Side-chain substitutions in a minibinder against a Nocardia regulator

The target is an HTH-type transcriptional regulator MT1864/Rv1816-like C-terminal domain-containing protein from Nocardia, and the binder has 94 residues.

Target sequence: MRGFADLGARFAVHDNEIPRVRIDRMAGEYIDFAAQRPEMFTPMFRHDLLQGSGENLRRKTIPIYRSWADLVAGCVPDRAEERAFGLWTNLHGIATLVANGSVELIAPGIDPNRLALRTVAQHLAD

Starting binder sequence: GDDDDDDDDGDSDDDRRERREDARLAMRLVRGAYKNSMDNRKLQIEIIRDKLENEDLSRERRRKFRKLKRKLKKQMKILKKTYKAIMAEIRASA

Structure prediction before any mutation:
Amino acid sequence: MRGFADLGARFAVHDNEIPRVRIDRMAGEYIDFAAQRPEMFTPMFRHDLLQGSGENLRRKTIPIYRSWADLVAGCVPDRAEERAFGLWTNLHGIATLVANGSVELIAPGIDPNRLALRTVAQHLAD
Amino acid sequence: GDDDDDDDDGDSDDDRRERREDARLAMRLVRGAYKNSMDNRKLQIEIIRDKLENEDLSRERRRKFRKLKRKLKKQMKILKKTYKAIMAEIRASA
Repeated sequence: MRGFADLGARFAVHDNEIPRVRIDRMAGEYIDFAAQRPEMFTPMFRHDLLQGSGENLRRKTIPIYRSWADLVAGCVPDRAEERAFGLWTNLHGIATLVANGSVELIAPGIDPNRLALRTVAQHLAD
Repeated sequence: GDDDDDDDDGDSDDDRRERREDARLAMRLVRGAYKNSMDNRKLQIEIIRDKLENEDLSRERRRKFRKLKRKLKKQMKILKKTYKAIMAEIRASA
């Protein structure tokens, strides 16, 4: 319940940013969220993902994703849906490593926020 | 059309279509997260296995790597089960 509301609040703040700056900020917020709320990335907390029914998940998750996809399209319209989906799945991969403490153990010295920013740059480039 | 069922939920054809479209997007998002999470964990297990076999690690670091490997394997089993349940729930509520 609180996890998705918290994530939505982190993404909704300061809509007056230019699109590329906002994408970078949202990527950083996603990584920070994973570090602060690692239970949201564990499969054992299935209840937090669904919050009752699939309708509730759709109603809360879909607007966040559409806002993200629109932002990507505003930066690079070519294949924007493919870019937005691919970028999100890769950021989710980084977030998962952060939530499990894997970065610190497997690759000490790597900054996951910097990695996320590089990932954004790569997906928005041709 | 010829069905006399009294459906009082007030559903229009447009509402049903929108729910199905939202369900498809939600399932695509969950599927993407699932695939990424499984592949990510498989790679981590392989990296850990390589480090345990080929690096001179302290006793403390070996214990942490083994614990993480067990955690990852357990998470993969639960992830597969949870994924199926979430997909079924999204489809049923569409």

Two binder helices lie against a mostly helical site. On helix 2, Leu25, Leu29 and Ala33 cover a hydrophobic patch formed by target Ile62, Tyr65, Phe85 and Trp88. Helix 3 runs from target Leu105 past Asn100, Pro43 and Leu50 to Arg58. All structures and outcomes here come from computer prediction, not from experiment. Each step alters the current lead, initially the starting design, and is compared with it.

1. Leu68→Thr with Ala94→Val leaves predicted binding unchanged, so neither is kept. On helix 3, the smaller threonine still meets target Leu105 but loses Ser102. Ala94, at the binder's tip, only grazes target Arg58, and valine finds no lasting partner. Binder Gln75 also loses its hydrogen bond to target Asn100, at no evident net cost.

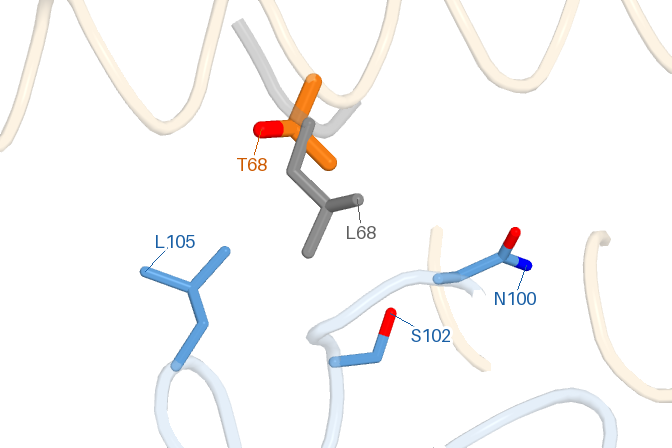
Leu68→Thr beside target Asn100, Ser102 and Leu105, with the old side chain gray, the new one orange and target residues blue. The close-ups each come from a single predicted structure, whose polar contacts are dashed; a bond that most other predictions lack is treated as absent in the text.

2. Gln75→Ile with Ile90→Gln is expected to reduce affinity sharply, and the binder can no longer be placed reliably. In the lead's helix 3, Gln75 rests on target Pro43 and hydrogen-bonds to Asn100, while Ile90 lies against target Leu57. Each substitution reverses the polarity of a contact, and either could be responsible.

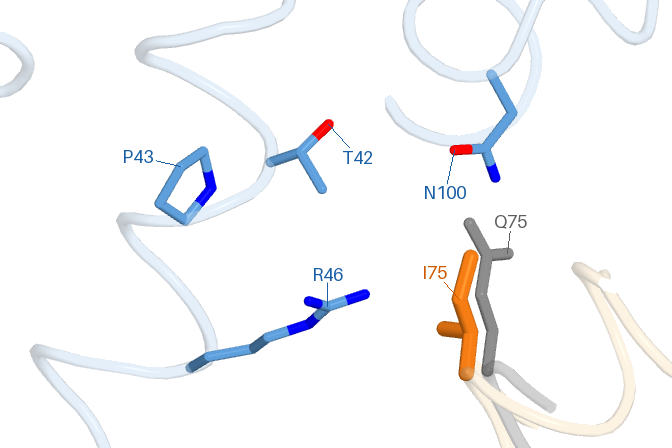
Gln75→Ile near target Pro43, Arg46 and Asn100.

3. With Ala33→Val and Gln75→Lys, the design is predicted to bind much more weakly, and its position is uncertain. Valine may crowd target Trp88, where alanine fits, or lysine may be a poor replacement for the neutral amide beside target Asn100.

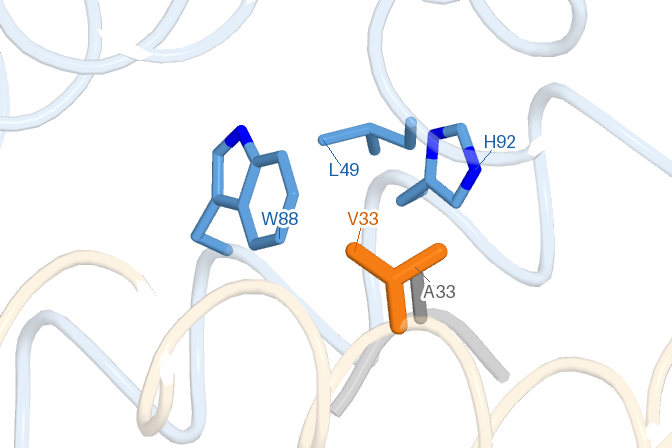
Ala33→Val near target Leu49, Trp88 and His92.

4. Gln75→Arg alone greatly reduces predicted binding, again with no dependable binding mode. This isolates position 75. Since step 1 tolerates losing the hydrogen bond, glutamine's size and neutrality probably matter too in the space between target Pro43 and Asn100.

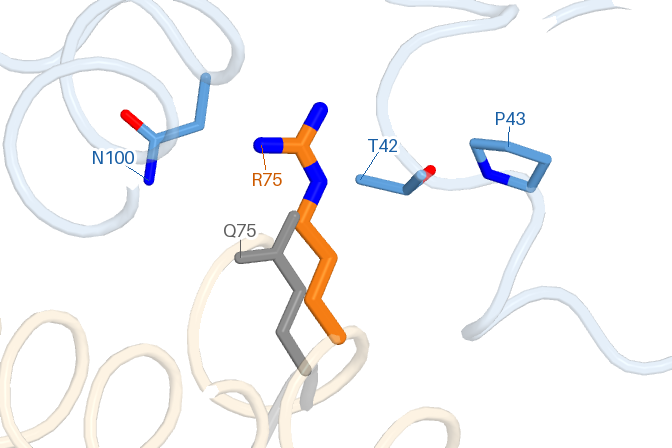
Gln75→Arg beside target Thr42, Pro43 and Asn100.

5. Leu29→Phe with Leu79→Phe is expected to reduce affinity severely and yields no trustworthy complex. Leu29 already nestles against target Tyr65, Phe85 and Trp88, so a rigid ring may not fit there. Leu79, on helix 3, only brushes target Pro43, but its enlargement could also contribute.

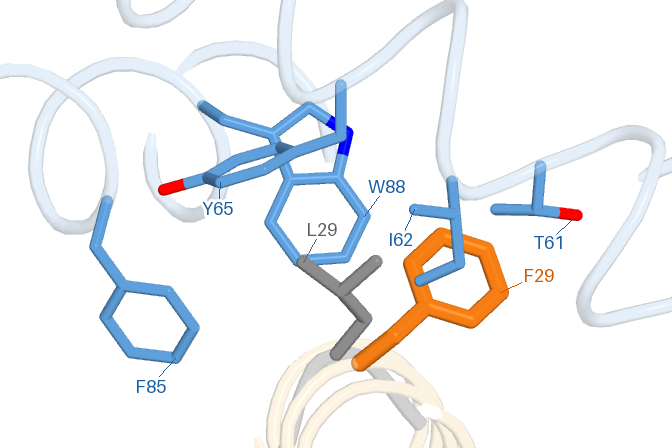
Leu29→Phe, laid onto the earlier design's pose, among target Tyr65, Phe85 and Trp88.

6. Ser93→Asp is predicted to bind far more tightly and becomes the current lead. At the end of helix 3, serine touches target Gly54 and hydrogen-bonds to Arg58. Aspartate forms a salt bridge with that arginine and lies against Gly54, Glu55 and Arg58. Charge pairing is the likely source of the gain, perhaps helped by new contacts of binder Ala26 with target Ile62 and binder Lys81 with target Phe45.

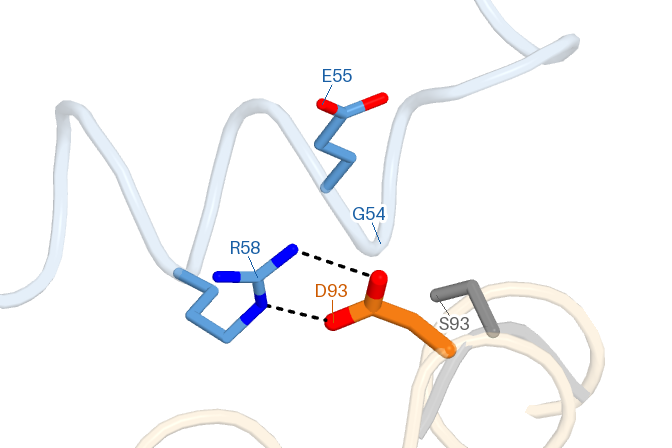
Ser93→Asp beside target Gly54, Glu55 and Arg58.

7. For Ile86→Thr with Glu89→Asp, predicted binding is much reduced and no placement is convincing. Both original helix 3 residues press on Leu50 in a target loop, and Glu89 also hydrogen-bonds to the backbone of target Gly52. The smaller replacements plausibly fall short of that loop.

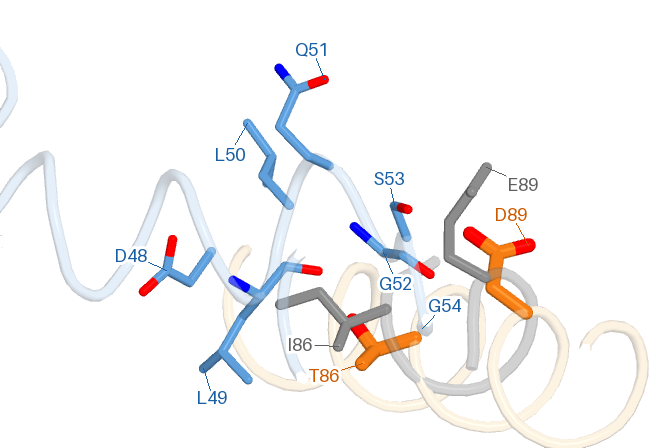
Ile86→Thr and Glu89→Asp along target residues Asp48 to Gly54.

8. Thr82→Ser is expected to reduce affinity. This helix 3 threonine only skims target Met44, Phe45 and Leu50, and serine makes similarly faint contact with Phe45 and Arg46. Binder Glu89 loses its bond to target Gly52, while binder Asp93 gains one to the backbone of target Glu55. These contacts offer no clear explanation.

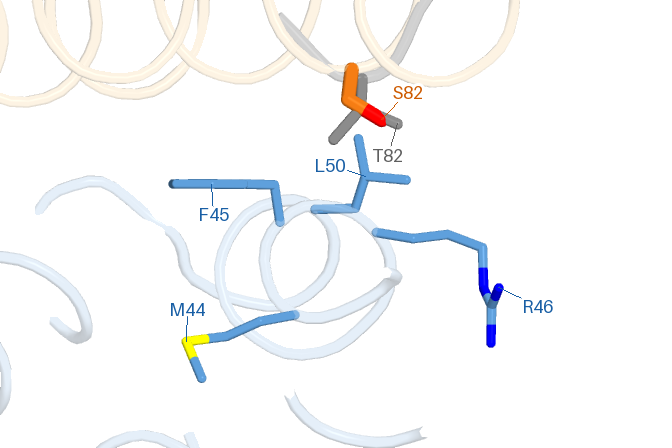
Thr82→Ser among target Met44, Phe45, Arg46 and Leu50.

9. Asp56→Pro with Leu68→His improves predicted binding, and both pass into the current lead. Histidine retains leucine's contact with target Leu105, adds Asn100 and hydrogen-bonds to Ser102, as suits a ring that can both pack and bond. Position 56 lies in a binder loop with no regular target contact, but proline might stiffen that loop, so the credit cannot be assigned.

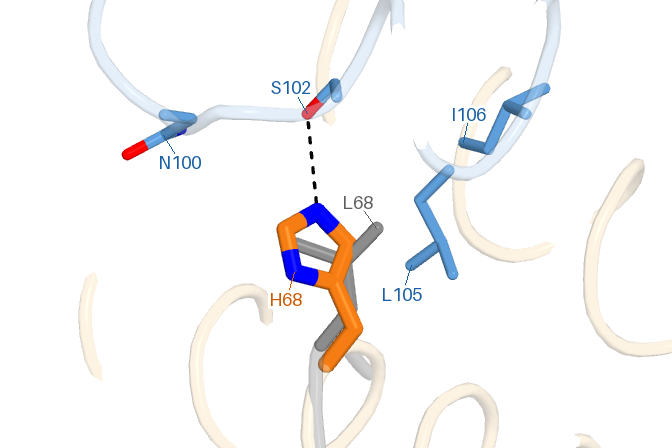
Leu68→His beside target Asn100, Ser102, Leu105 and Ile106.

10. The design with Leu29→Met and Lys51→Glu is predicted to bind much more weakly. Methionine keeps target Tyr65 and Trp88 but misses Phe85, suggesting that branched leucine fills this aromatic patch better. On helix 2, Lys51 has only a glancing contact with target Ile106, and glutamate has none that persists. Binder Ala85 and Glu89 also slip off target Leu50.

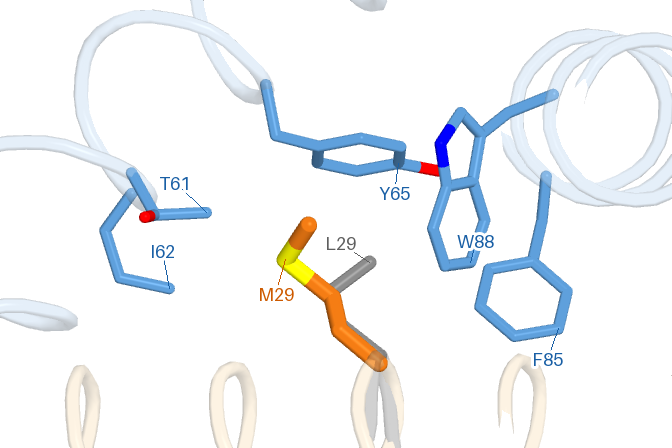
Leu29→Met among target Tyr65, Phe85 and Trp88.

11. Lys51→Arg with Phe65→Ser greatly reduces predicted binding and leaves the arrangement of the complex unresolved. Arginine preserves the charge at a marginal contact, whereas serine removes a helix 3 ring that covers target Leu105. The lost ring is the likelier cause, though it is not tested alone.

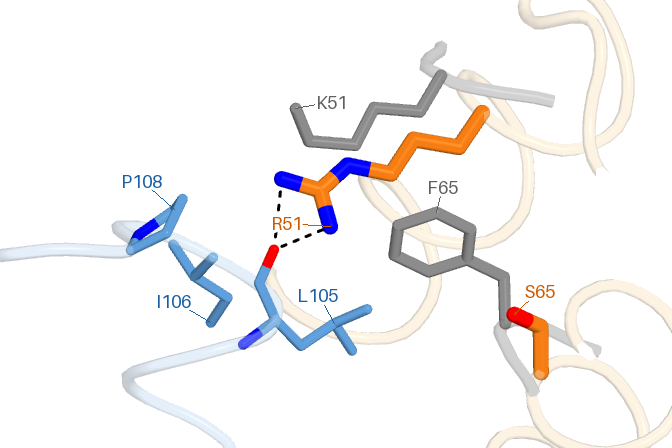
Lys51→Arg and Phe65→Ser near target Leu105, Ile106 and Pro108.

12. A large drop in affinity is expected from Lys81→Met with Asp93→Leu. Methionine maintains lysine's contact with target Phe45, but leucine touches only Gly54 and cannot form the salt bridge to Arg58. Binder Asp22 now pairs with that arginine, apparently without making up the loss. This agrees with the charge argument of step 6.

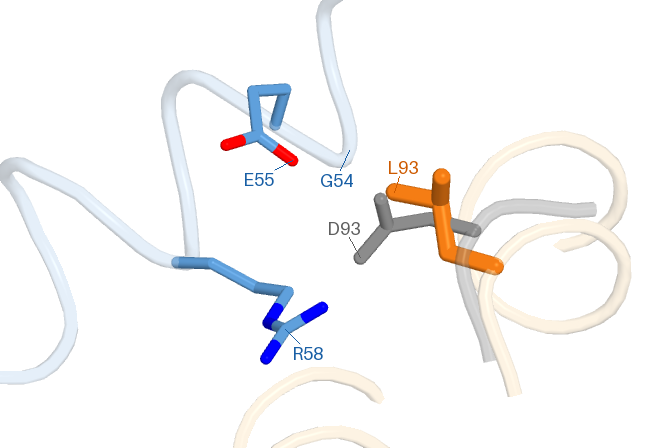
Asp93→Leu beside target Gly54, Glu55 and Arg58.

13. With Asp22→Glu, predicted binding is strongly reduced. This helix 2 aspartate touches target Arg58 and forms a salt bridge with Arg66, while glutamate bridges to both. However, binder Leu25 loses target Arg66 and binder Ala26 loses target Ile62. The longer side chain may displace the helix, so an extra salt bridge need not help.

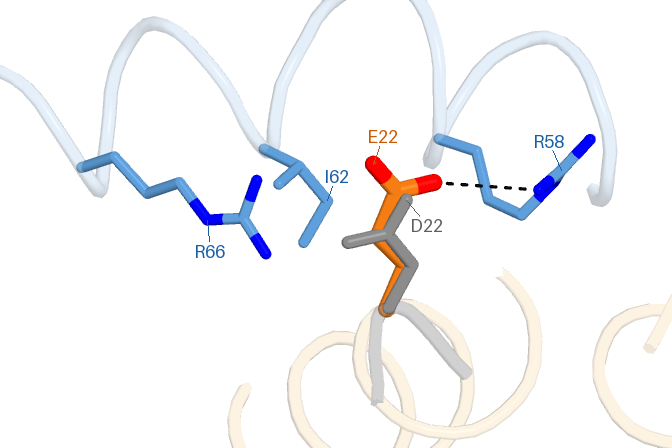
Asp22→Glu near target Arg58, Ile62 and Arg66.

14. Arg19→Trp with Glu89→Leu is predicted to bind far more weakly. Tryptophan lies against target Arg58, removing a close approach of like charges at helix 2. Leucine meets target Leu50 and Ser53, but its side chain cannot bond to the Gly52 backbone. Binder Arg61 and Lys71 also lose hydrogen bonds to the target backbone, so the cause may be distributed.

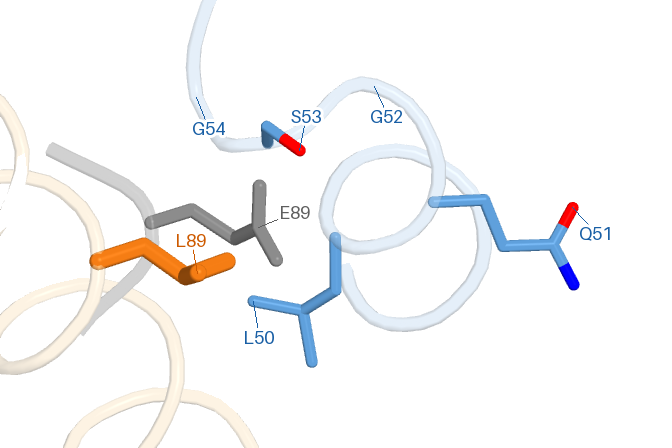
Glu89→Leu along target residues Leu50 to Gly54.

15. Ile48→Trp with Asp93→Glu is expected to reduce affinity greatly, with no reliable docked structure. Tryptophan may be too bulky where helix 2 meets target Ile106. Glutamate keeps the negative charge but may overreach the position that suits target Arg58. The two effects cannot be separated.

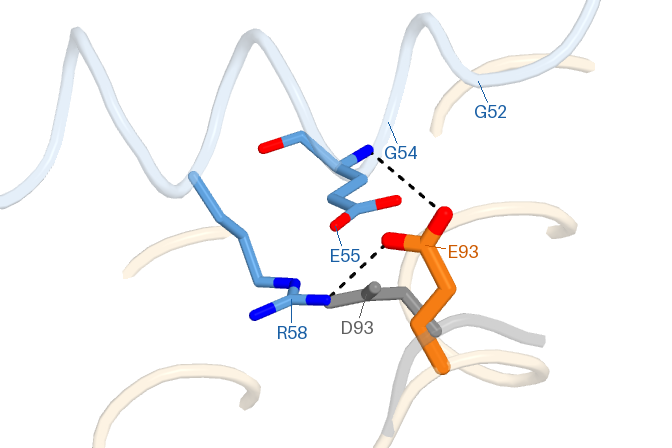
Asp93→Glu near target Gly54, Glu55 and Arg58.

16. Arg19→Phe reduces predicted binding. The ring settles against target Arg58 and removes the apparent repulsion, but binder Asp93 loses its close packing with that arginine. An aromatic residue here may disturb a more valuable contact, which could also apply in step 14.

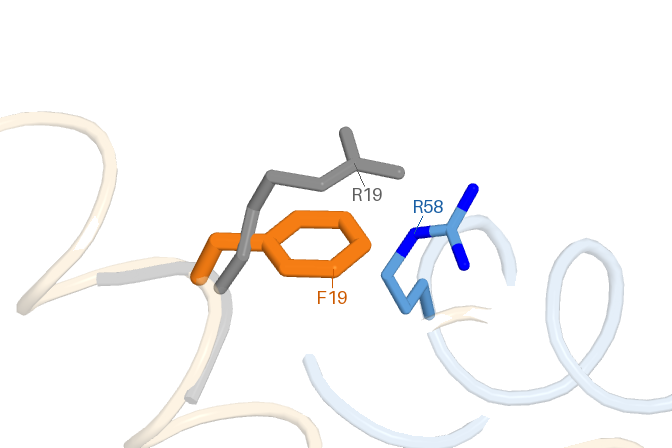
Arg19→Phe beside target Arg58.

17. For His68→Leu with Thr82→Ser, predicted binding is much reduced. Leucine touches target Ser102 and Leu105 but gives up the hydrogen bond and the Asn100 contact. Serine remains marginal, and binder Gln75 and Ile78 lose packing on target Pro43 and Met44. The drop exceeds that for Thr82→Ser alone in step 8, which supports a role for histidine, although the lead has changed since.

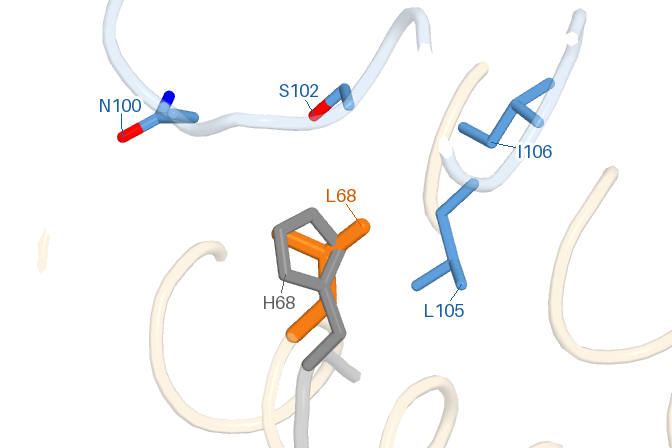
His68→Leu beside target Asn100, Ser102, Leu105 and Ile106.

18. Ser37→Glu is expected to enhance affinity and is kept. From the middle of helix 2, serine hydrogen-bonds to target His92. Glutamate preserves that bond, packs against the ring and reaches target Arg46 to form a salt bridge, so its length and charge both appear useful. Binder Thr82 gains a hydrogen bond to target His47, while binder Lys81 leaves target Phe45.

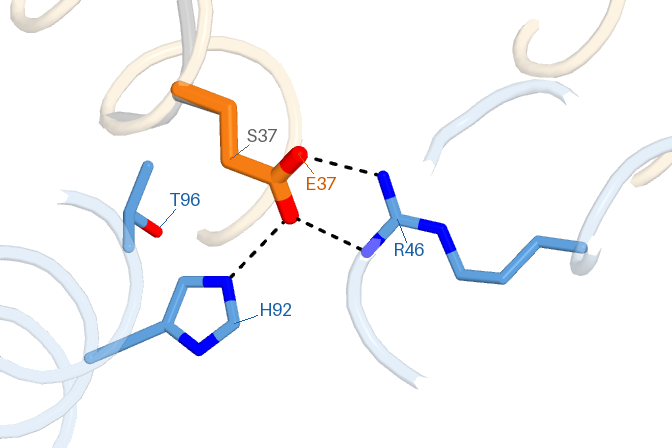
Ser37→Glu near target Arg46, His92 and Thr96.

The best design carries Ser37→Glu, Asp56→Pro, Leu68→His and Ser93→Asp. It is predicted to bind far more tightly than the starting design, with a confidently modelled interface.

Final binder sequence: GDDDDDDDDGDSDDDRRERREDARLAMRLVRGAYKNEMDNRKLQIEIIRDKLENEPLSRERRRKFRKHKRKLKKQMKILKKTYKAIMAEIRADA

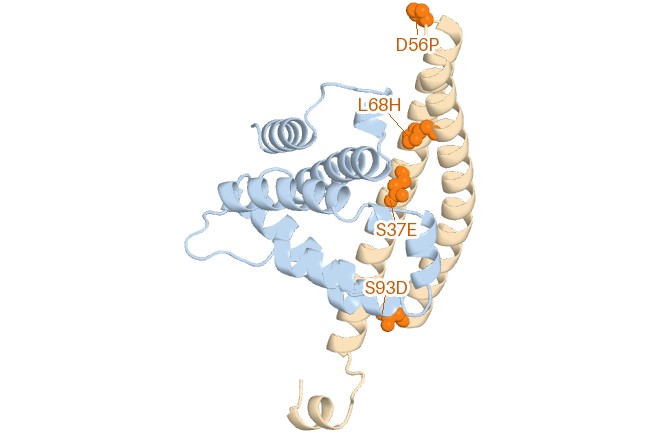
The final complex, with the target pale blue, the binder pale orange and side chains that differ from the start as orange spheres.

The predictions favor acids of particular lengths opposite the target's arginines: Asp93 for Arg58, Glu37 for Arg46 and Asp22 for Arg66. They favor a neutral Gln75 and a hydrogen-bonding His68 near target Asn100 and Ser102, with threonine at binder position 82. Evidence for the packing positions comes from paired substitutions and is less certain. It supports Leu29 and a small Ala33 on the aromatic patch, Phe65 over target Leu105, and Ile86 and Glu89 against the target's Leu50 loop. The changes to avoid are replacing Gln75, lengthening Asp22, putting aromatic rings at position 19 and, probably, enlarging snugly packed side chains or removing the charge at 93.